The target was thiamine-binding protein domain-containing protein, from saccharomyceta.

Target sequence: MVCTLPCLADVCVIPIGTGSASVSDEVTLVTRLAQQSPLHTVLHSAGTTIEGPWNEVMELIGQFHEALHKSGVVRIQSDIRVGTRTDKSQSPEDKVNIVKKKLAQAQNE

Starting antibody Fv, with heavy (HC) and light (LC) chains each numbered sequentially: VH: EVQLVQSGAEVKKPGSSVKVSCKASGGTLNNDAVSWVRQAPGQGLEWMGGIVFILAVTNYAQKFQGRVTITADESTSTAYMELSSLRSEDTAVYYCARIDSNFNAFGSWGQGTLVTVSS VL: NFMLTQPHSVSESPGKTVTISCTRSSGDGVLYFVYWYQQRPGSAPTTVIYRNDKRPSGVPDRFSGSIDSSSNSASLTISGLKTEDEADYYCQSSDFSLKSWVFGGGTKLTVL

Folding the sequences together gives this model.
């Protein structure tokens, strides 16, 4: 059975053995693929956050690896953190917005 | 704010091809994906395909596979859509649209280009 | 691809509330991330709802969206209806396996 459980994944794609200390080309490729995806994606300083059904989120992460290998990267490691919950939906922005609202409320004393 | 300006209306004969341009104004498309959506007279919106601008990665709707070619010119911030083997059913307004990365949705739309296919 | 079905037209009086439905065809998977576009005659579409229930800046809060995964459907609700809301409305979602974007057939809203 295909898992369609809604999830929020945080992914850091780490190219290995590129011959350069810079990975800006590899990050750019991954970012562009994320931007074309119908899934909700957010680029941040530590990687990419992806929201959607489990199977589709994992498929997109696989596509990051495929694209980088096709571009000449021979070895890739990814760090992935996945969260799920069943009591309400939550986006990457909702987590940040909740904190911002609490900080604003604390300042109004 | 990026504005999308499309090429002018065209009249074409059946069996020919049309190429519509979509140029960014007030910015660049290099960080964006661009889609093409058409609307026949009195009909709804129909997605044709799209391109991730700087990577030139394309994806096409099955209906148009083999007849549509979408390209990008990074140096001029212009996307192109070419539709071949035109038929009268291809008469429509053709829109380009920028996929807004913050909303993951069609954000900025071009003004539309009317393509009329008649003998 | 799957299909998104909308009513052809809806009408309601100013000040009232209207709901426009959008249903994904059966057996094809789950409806996820629904977008709503408003199109006035002679104009390009504009986004009124993104990712199910969120409003872009500048869209009045009387526009709201929802999704019901049990019926594989989404809804656009416009409360406090104004004559300026008279337009065509399209829902849109994605076929993740085909990596394609799917529009509903559109709904003409008439404000009587």
């Amino acid at each position: 059975m295909v898992c369609t459980l809604p999830c929020l994944a945080d992914v850091c794609v780490i190219p290995i053995g590129t011959g350069s200390a810079s990975v800006s080309d590899e990050v750019t490729l991954v970012t562009r693929l994320a931007q074309q995806s119908p899934l909700h994606t957010v680029l941040h300083s530590a990687g990419t956050t992806i929201e959607g059904p489990w199977n589709e989120v994992m498929e997109l992460i696989g596509q990051f690896h495929e694209a980088l290998h096709k571009s000449g990267v021979v070895r890739i490691q990814s760090d992935i953190r996945v969260g799920t919950r069943t009591d309400k939906s939550q986006s990457p922005e909702d987590k940040v917005n909740i904190v911002k609202k609490k900080l604003a409320q604390a300042q109004n004393e | 704010e990026v504005q999308l300006v499309q090429s002018g209306a065209e009249v074409k004969k059946p069996g020919s091809s049309v190429k519509v341009s979509c140029k960014a104004s007030g910015g660049t498309l290099n960080n964006d994906a661009v889609s093409w959506v058409r609307q026949a007279p009195g009909q709804g919106l129909e997605w044709m395909g799209g391109i991730v601008f700087i990577l030139a990665v394309t994806n096409y709707a099955q209906k148009f596979q083999g007849r549509v070619t979408i390209t990008a010119d990074e140096s001029t911030s212009t996307a192109y859509m070419e539709l071949s083997s035109l038929r009268s059913e291809d008469t429509a307004v053709y829109y380009c649209a920028r996929i807004d990365s913050n909303f993951n949705a069609f954000g900025s739309w071009g003004q539309g280009t009317l393509v009329t296919v008649s003998s | 691809n799957f299909m998104l079905t909308q009513p052809h037209s809806v009408s309601e009086s100013p000040g009232k509330t209207v709901t426009i439905s959008c249903t994904r065809s059966s057996g094809d998977g789950v409806l996820y991330f629904v977008y709503w576009y408003q199109q006035r005659p002679g104009s390009a579409p504009t986004t009124v709802i993104y990712r199910n229930d969120k409003r872009p800046s500048g869209v009045p809060d009387r526009f709201s969206g929802s999704i019901d995964s049990s019926s594989n459907s989404a809804s656009l609700t416009i409360s406090g209806l104004k004559t300026e809301d008279e337009a065509d409305y399209y829902c849109q979602s994605s076929d993740f396996s085909l990596k394609s974007w799917v529009f509903g057939g559109g709904t003409k809203l008439t404000v009587l």

Every structure and outcome here was a computed prediction, not a laboratory measurement.

The first mutant changed HC Val57 to Leu, HC Asn102 to Leu, HC Asn104 to Ser and LC Phe33 to Tyr. HC Asn104 had hydrogen-bonded to the target backbone from Ser37 to Leu39, while LC Phe33 lay against target Leu39, His40, Glu51 and Gly52. With these substitutions present, the binder's hold was predicted to loosen. No reliable pose emerged, though serine may have been too short to reach that backbone.

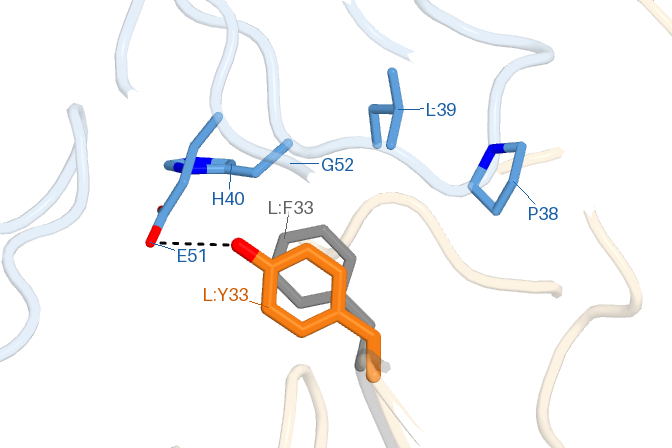
LC Phe33 to Tyr near target Leu39, His40 and Glu51, with the old side chain gray, the new one orange and target residues blue. The close-ups each come from a single predicted structure, whose polar contacts are dashed; the text follows the consensus of the predictions, so the two can differ.

Next came LC Phe33 to Trp, Arg51 to Lys, Ser94 to Phe and Lys99 to Ala. LC Arg51 had engaged target His40 and Glu93, LC Ser94 touched target Pro38, and LC Lys99 hydrogen-bonded to target Gln63. This variant lost predicted affinity relative to the start. Its placement was uncertain, leaving crowding and lost polar bonds as untested explanations.

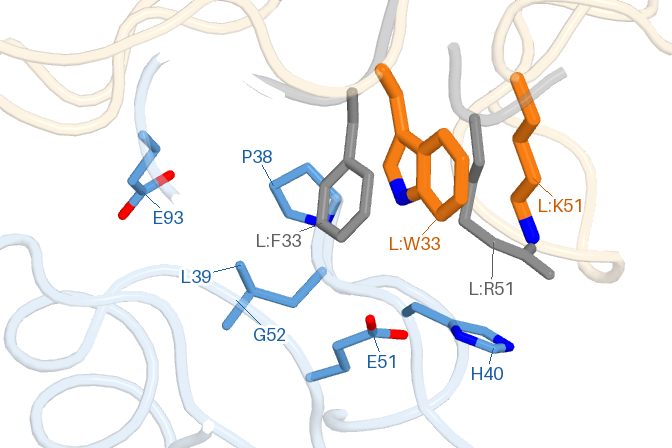
LC Phe33 to Trp and Arg51 to Lys near target His40, Glu51 and Glu93.

The third mutant combined HC Asn31 to Ser, HC Leu55 to Thr and LC Tyr32 to His. Both HC residues had contacted target Arg32, and the tyrosine rested on target Pro6, Gly52 and Pro53. Here the substitutions sharply lowered predicted binding. No dependable pose resulted. Aromatic rings stack well against prolines, and the smaller, more polar histidine may have covered them poorly.

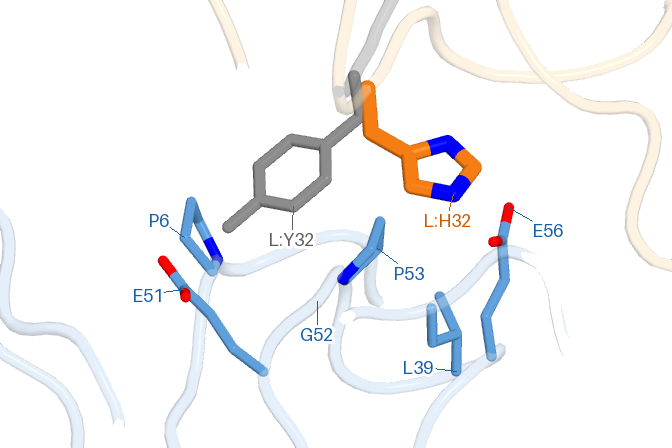
LC Tyr32 to His near target Pro6, Gly52 and Pro53.

Still on the starting design, HC Leu55 to Phe was joined by HC Asn102 to Gln and HC Phe103 to Leu. The leucine had leaned on target Arg32, the asparagine grazed target His40, and the phenylalanine lacked a stable partner. The predicted outcome was a gain of affinity, and this became the running best. HC Phe55 spanned Thr28, Thr31 and Arg32 on a target helix, while the other new residues made only glancing contacts. Broader coverage by the ring plausibly helped, although its effect was not isolated.

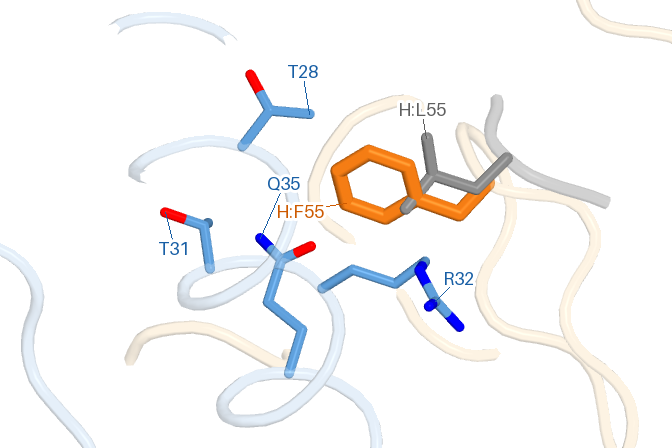
HC Leu55 to Phe near target Thr28, Thr31 and Arg32, with the old binder overlaid on the new pose.

The following mutant carried HC Phe55 to Ser, LC Tyr32 to Ile and LC Lys54 to Glu. The rings had covered the target's helix and proline patch respectively, and the lysine brushed target Ser91. Given these changes, the modelled hold loosened greatly. The binder could not be placed reliably, perhaps because two broad packing surfaces had gone at once.

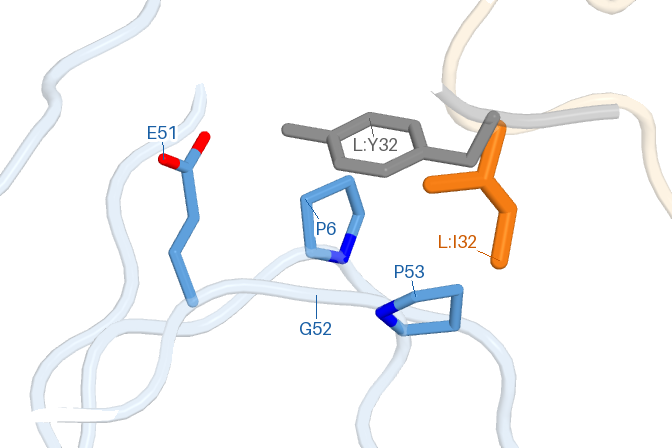
LC Tyr32 to Ile near target Pro6 and Pro53, with the variant overlaid on the earlier pose.

HC Ile99 to Arg and Ser101 to Thr were then tried with LC Pro56 to Leu and Ser97 to Lys. Of the old residues, only HC Ser101 reached the target, lightly, at Gln35 and Thr41. The variant gained predicted affinity and became the running best. HC Arg99 hydrogen-bonded to the backbone of target Gln35, while HC Thr101 bonded to and nestled against the same residue. LC Lys97 skimmed target Glu56, and LC Leu56 had no lasting contact. Arginine's reach and threonine's extra methyl group probably improved the fit around target Gln35.

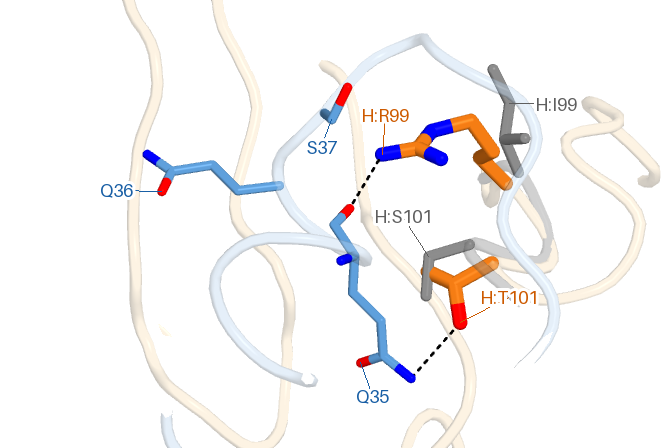
HC Ser101 to Thr and Ile99 to Arg near target Gln35, Gln36 and Ser37.

The seventh mutant changed HC Ala56 to Gly, LC Asp28 to Glu and LC Val34 to Ala, all at positions without consistent target contact. Here predicted binding stayed about level, and the substitutions were not kept. The new residues also lacked partners. A salt bridge appeared between LC Lys97 and target Glu56, without evident net benefit.

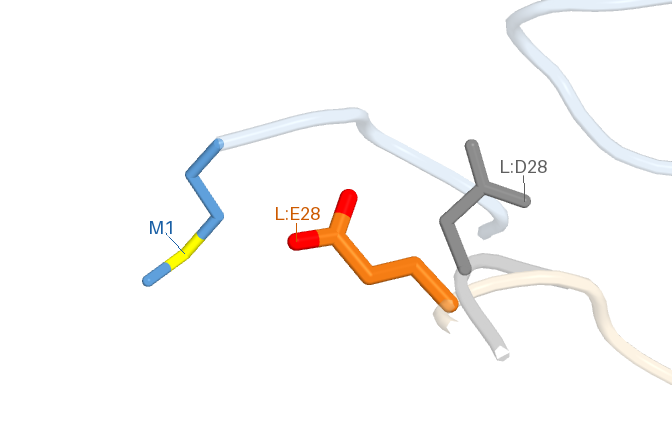
LC Asp28 to Glu, shown with target Met1.

Within the third HC binding loop, Arg99 to Gly, Gln102 to Asn and Gly107 to Asp came together. The arginine and glutamine had bonded to the target backbone at Gln35 and Leu43 respectively. For this set, the prediction was a loss of affinity. HC Gly99 and Asp107 made no stable contact, and HC Asn102 formed a backbone hydrogen bond with target His40. Removing the arginine likely cost an attachment point and made the loop more flexible.

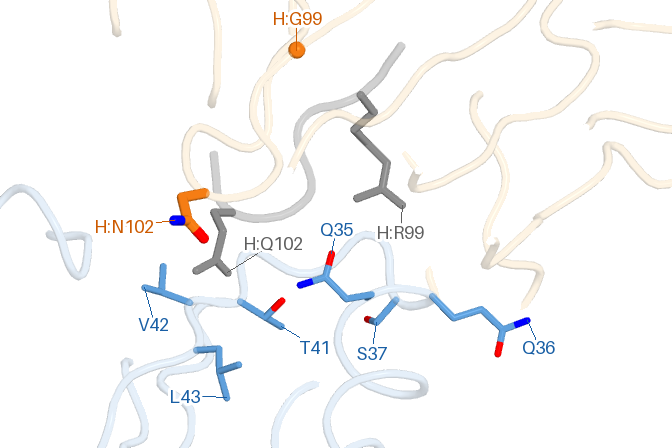
HC Gln102 to Asn and Arg99 to Gly near target Gln35 and Leu43.

Another mutant paired HC Phe55 to Thr, Thr58 to Leu and Asn104 to Ile with LC Lys99 to Ser. HC Phe55 and Thr58 had met the target helix, HC Asn104 bonded to the backbone of target Pro38, and the lysine lay against that proline. With these in place, the hold was expected to weaken. HC Thr55 contacted target Gln35 instead, HC Leu58 kept a backbone bond to target Gln36, and HC Ile104 disengaged. Isoleucine's side chain cannot hydrogen-bond, which may have compounded the loss of the ring.

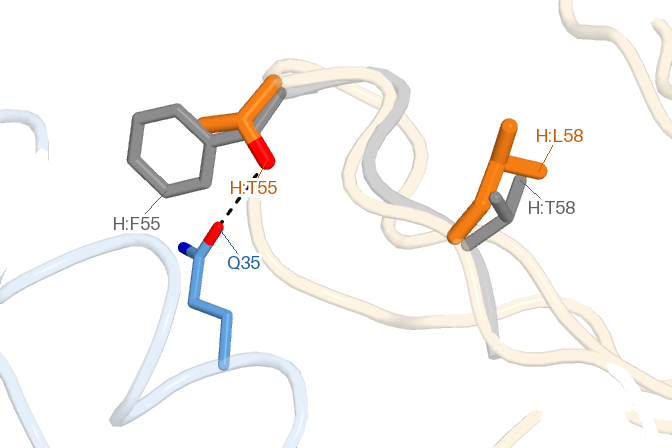
HC Phe55 to Thr and Thr58 to Leu near target Gln35, with the old binder overlaid on the new pose.

The tenth mutant comprised HC Asn59 to His, HC Leu103 to Asn and LC Tyr32 to Ile. HC Asn59 had bonded to both side chain and backbone of target Gln36, the leucine grazed target His40, and the tyrosine covered the proline patch. This variant lost much of its predicted affinity. As with every replacement of LC Tyr32, no trustworthy pose emerged. That suggested a need for its ring, although other substitutions always came along.

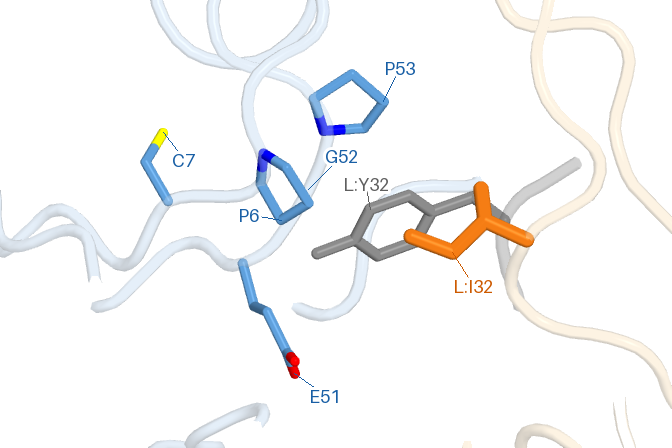
LC Tyr32 to Ile near target Pro6, Gly52 and Pro53.

LC Phe33 to Arg, Ser94 to Gly and Lys97 to Pro followed. The phenylalanine had contacted target Leu39, His40 and Glu51, the serine sat against target Pro38, and the lysine skimmed target Glu56. Here the changes lowered computed binding. LC Arg33 formed a salt bridge with target Glu51, but LC Gly94 scarcely reached target Pro38, and HC Phe55 lost contact with target Arg32. The new charge pair apparently did not offset the lost packing.

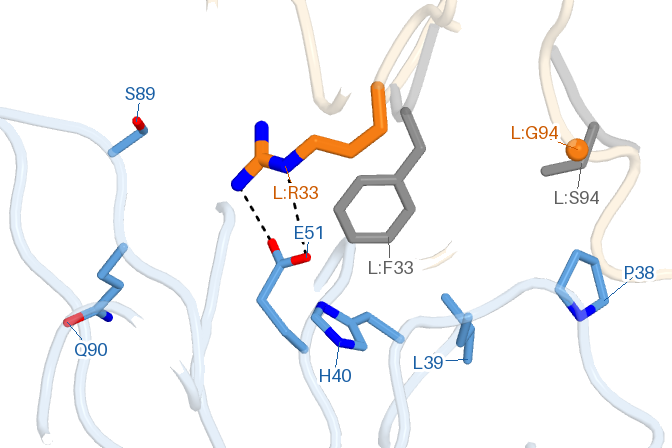
LC Phe33 to Arg and Ser94 to Gly near target Pro38, His40 and Glu51.

The next combination was HC Arg99 to Ala, LC Phe96 to Glu and LC Ser100 to Phe. The arginine had held the backbone of target Gln35, LC Phe96 lay across target Pro38, Leu39, Pro53 and Glu56, and the serine brushed target Pro38. The predicted outcome was a large loss of affinity. HC Ala99 and LC Phe100 found no partners. LC Glu96 bonded to target Ser37 but left both prolines and sat against target Glu56 and Glu59, where like charges probably repelled.

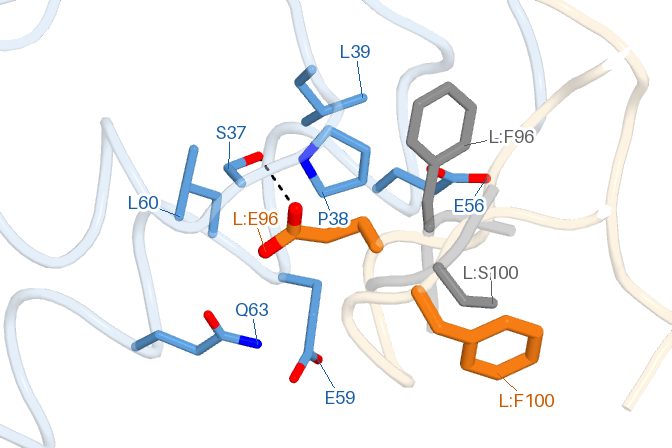
LC Phe96 to Glu and Ser100 to Phe near target Pro38, Glu56 and Glu59.

The thirteenth mutant changed LC Asp28 to Glu, Phe33 to Gly and Ser100 to Lys. Only the phenylalanine had made substantial contact, with target Leu39, His40 and Glu51. With these substitutions present, the predicted hold was about the same, and the running best stood. LC Gly33 made no lasting contact, while new hydrogen bonds linked HC Arg99 to target Ser37 and LC Asp53 to target Ser89. Either these compensated or the ring mattered less than its contacts implied.

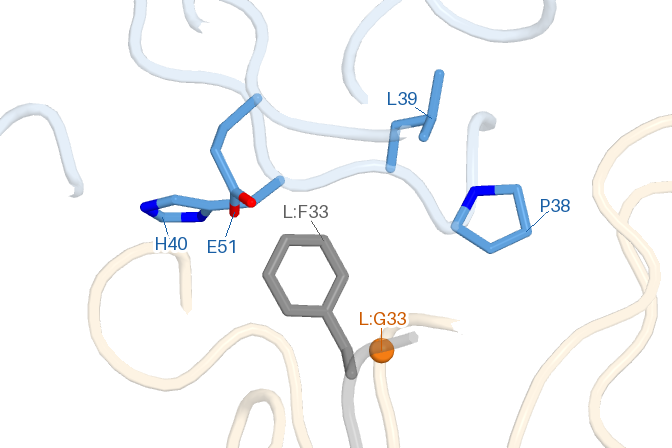
LC Phe33 to Gly near target Leu39, His40 and Glu51.

HC Phe55 to Lys, HC Gln102 to Phe and LC Lys54 to Met came next. The old residues had, respectively, covered the target helix, bonded to the backbone of target Leu43 and grazed target Ser91. The variant's predicted affinity fell steeply. HC Phe102 met target His40 and Glu93, but HC Lys55 only brushed target Arg32. Trading a ring for a positive charge beside an arginine was a likely cause.

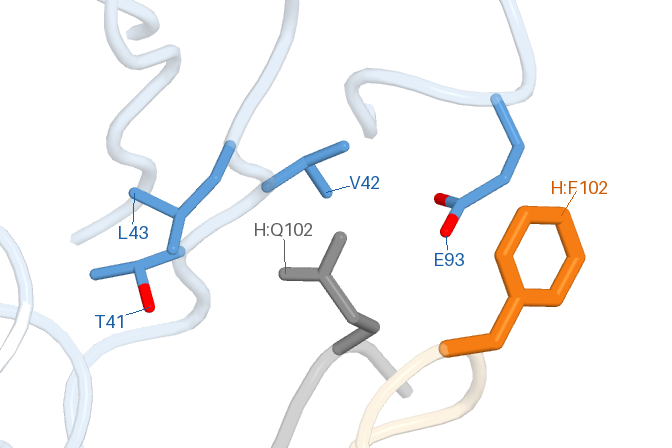
HC Gln102 to Phe near target Leu43 and Glu93.

Then HC Val52 to Asp accompanied HC Leu103 to Gly and LC Phe33 to Met. The valine had pressed against target Gln35 and Gln36, and the other two bordered target His40. Here modelled binding dropped greatly. LC Met33 still touched target His40 and Glu51, but HC Asp52 hardly reached target Gln35, and HC Asn59 lost contacts with target Gln36. Burying a charge is costly, so aspartate may have unsettled this snug region.

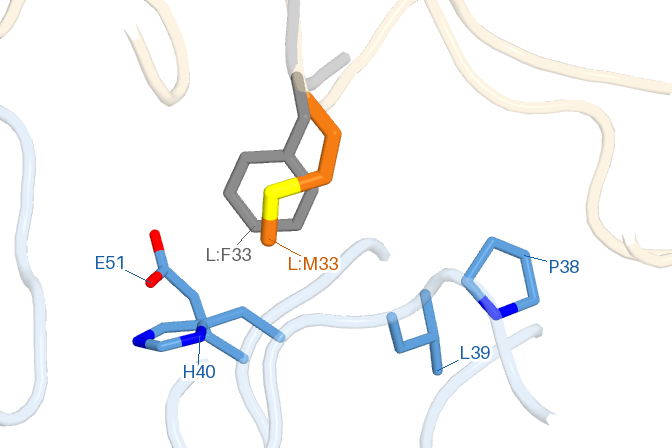
LC Phe33 to Met near target His40 and Glu51.

The sixteenth mutant carried HC Ala56 to Gly, Arg99 to Gly, Thr101 to Ser and Gln102 to Asn. The arginine and threonine had bonded to target Gln35, and the glutamine to target Leu43. For this group, the prediction was a large loss of affinity. The glycines lacked partners, and HC Ser101 and Asn102 merely grazed target Gln35. The loss exceeded that of the eighth mutant, which shared two substitutions but retained HC Thr101, hinting that the threonine's packing helped.

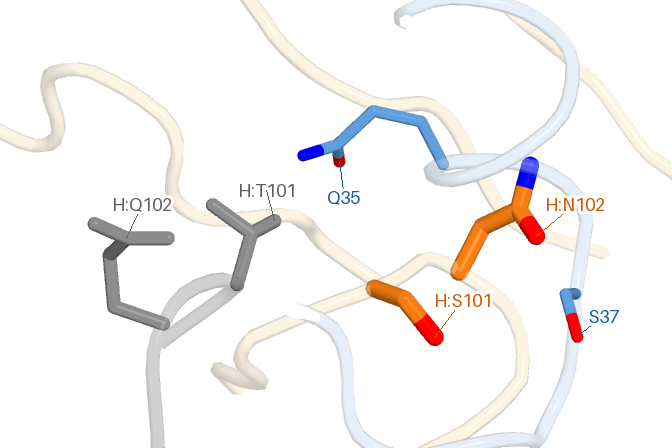
HC Gln102 to Asn and Thr101 to Ser near target Gln35 and Ser37, with the old binder overlaid on the new pose.

HC Gly107 to Ala was combined with LC Asp28 to Glu and LC Trp101 to Arg. Only the tryptophan had consistently touched the target, at Pro38. With these present, the hold was predicted to tighten, giving a new running best. LC Arg101 just skimmed that proline, the other two stayed out of contact, and HC Thr101 and Gln102 lost hydrogen bonds. LC Lys97 formed its salt bridge to target Glu56, but that had also appeared in mutants that did not improve. The contacts did not explain this gain.

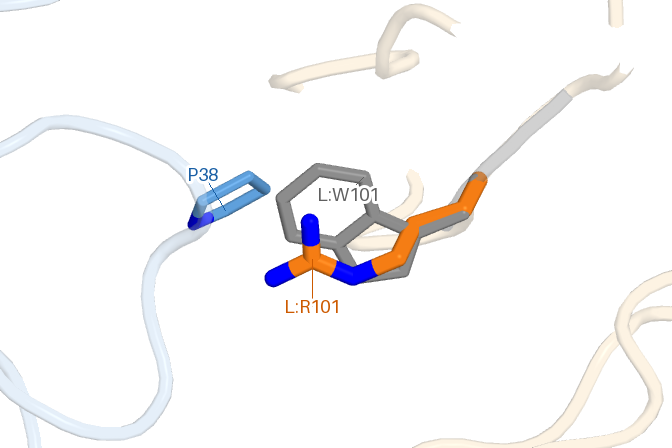
LC Trp101 to Arg near target Pro38.

On that background came HC Val57 to Gln, HC Asn104 to Gln and LC Lys99 to Asn. The valine had rested on target Arg32 and Gln36, and the other two engaged target Pro38. This variant lost predicted affinity. HC Gln57 gained a hydrogen bond to target Gln36 as HC Asn59 lost its own, suggesting competition for one partner. HC Gln104 kept touching target His40 but gave up the backbone bond, perhaps because it was too long.

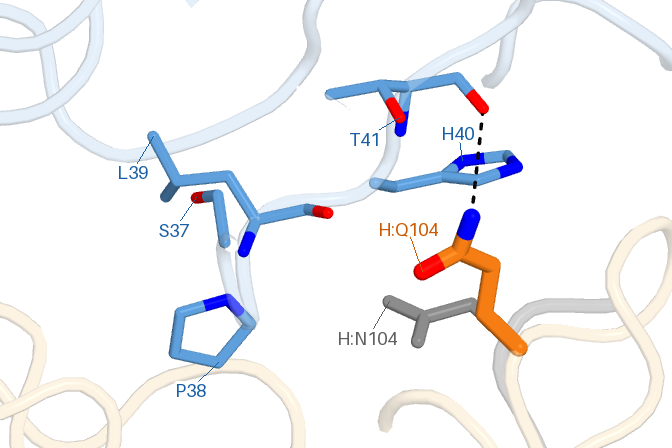
HC Asn104 to Gln near target Pro38 and His40.

The best design overall was the seventeenth mutant, predicted to bind far better than the start, with a confidently modelled interface. It carried HC Phe55, Arg99, Thr101, Gln102, Leu103 and Ala107, plus LC Glu28, Leu56, Lys97 and Arg101.

Final sequence: VH: EVQLVQSGAEVKKPGSSVKVSCKASGGTLNNDAVSWVRQAPGQGLEWMGGIVFIFAVTNYAQKFQGRVTITADESTSTAYMELSSLRSEDTAVYYCARRDTQLNAFASWGQGTLVTVSS VL: NFMLTQPHSVSESPGKTVTISCTRSSGEGVLYFVYWYQQRPGSAPTTVIYRNDKRLSGVPDRFSGSIDSSSNSASLTISGLKTEDEADYYCQSSDFKLKSRVFGGGTKLTVL

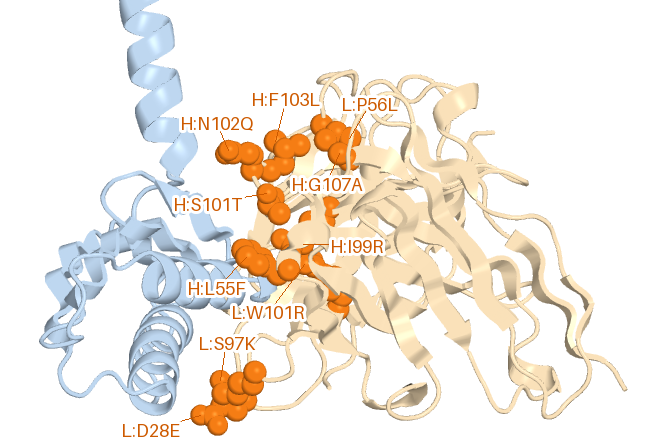
The final complex, with the target pale blue, the binder pale orange and side chains that differ from the start as orange spheres.

Because substitutions came in groups, the preferences at single positions remained inferences. Along the target helix from Thr28 to Gln36, the predictions favored an aromatic ring at HC 55 and compact nonpolar side chains at HC 52 and 57. They also favored HC Asn59, Arg99 and Asn104, whose side chains reached the target backbone at Gln36, Gln35 and Pro38, along with threonine at HC 101. Over target Pro6, Pro38 and Pro53, they favored the rings of LC Tyr32 and Phe96 and a small serine at LC 94, with positive LC Arg51 and Lys97 facing the target's glutamates. LC Phe33 appeared more negotiable.

The predictions argued against charges at HC 52 or 55, an acid at LC 96, replacing LC Tyr32, trimming HC Arg99 to glycine or alanine, and changing the length or polarity of HC Asn104. New polar bonds seldom made up for lost packing.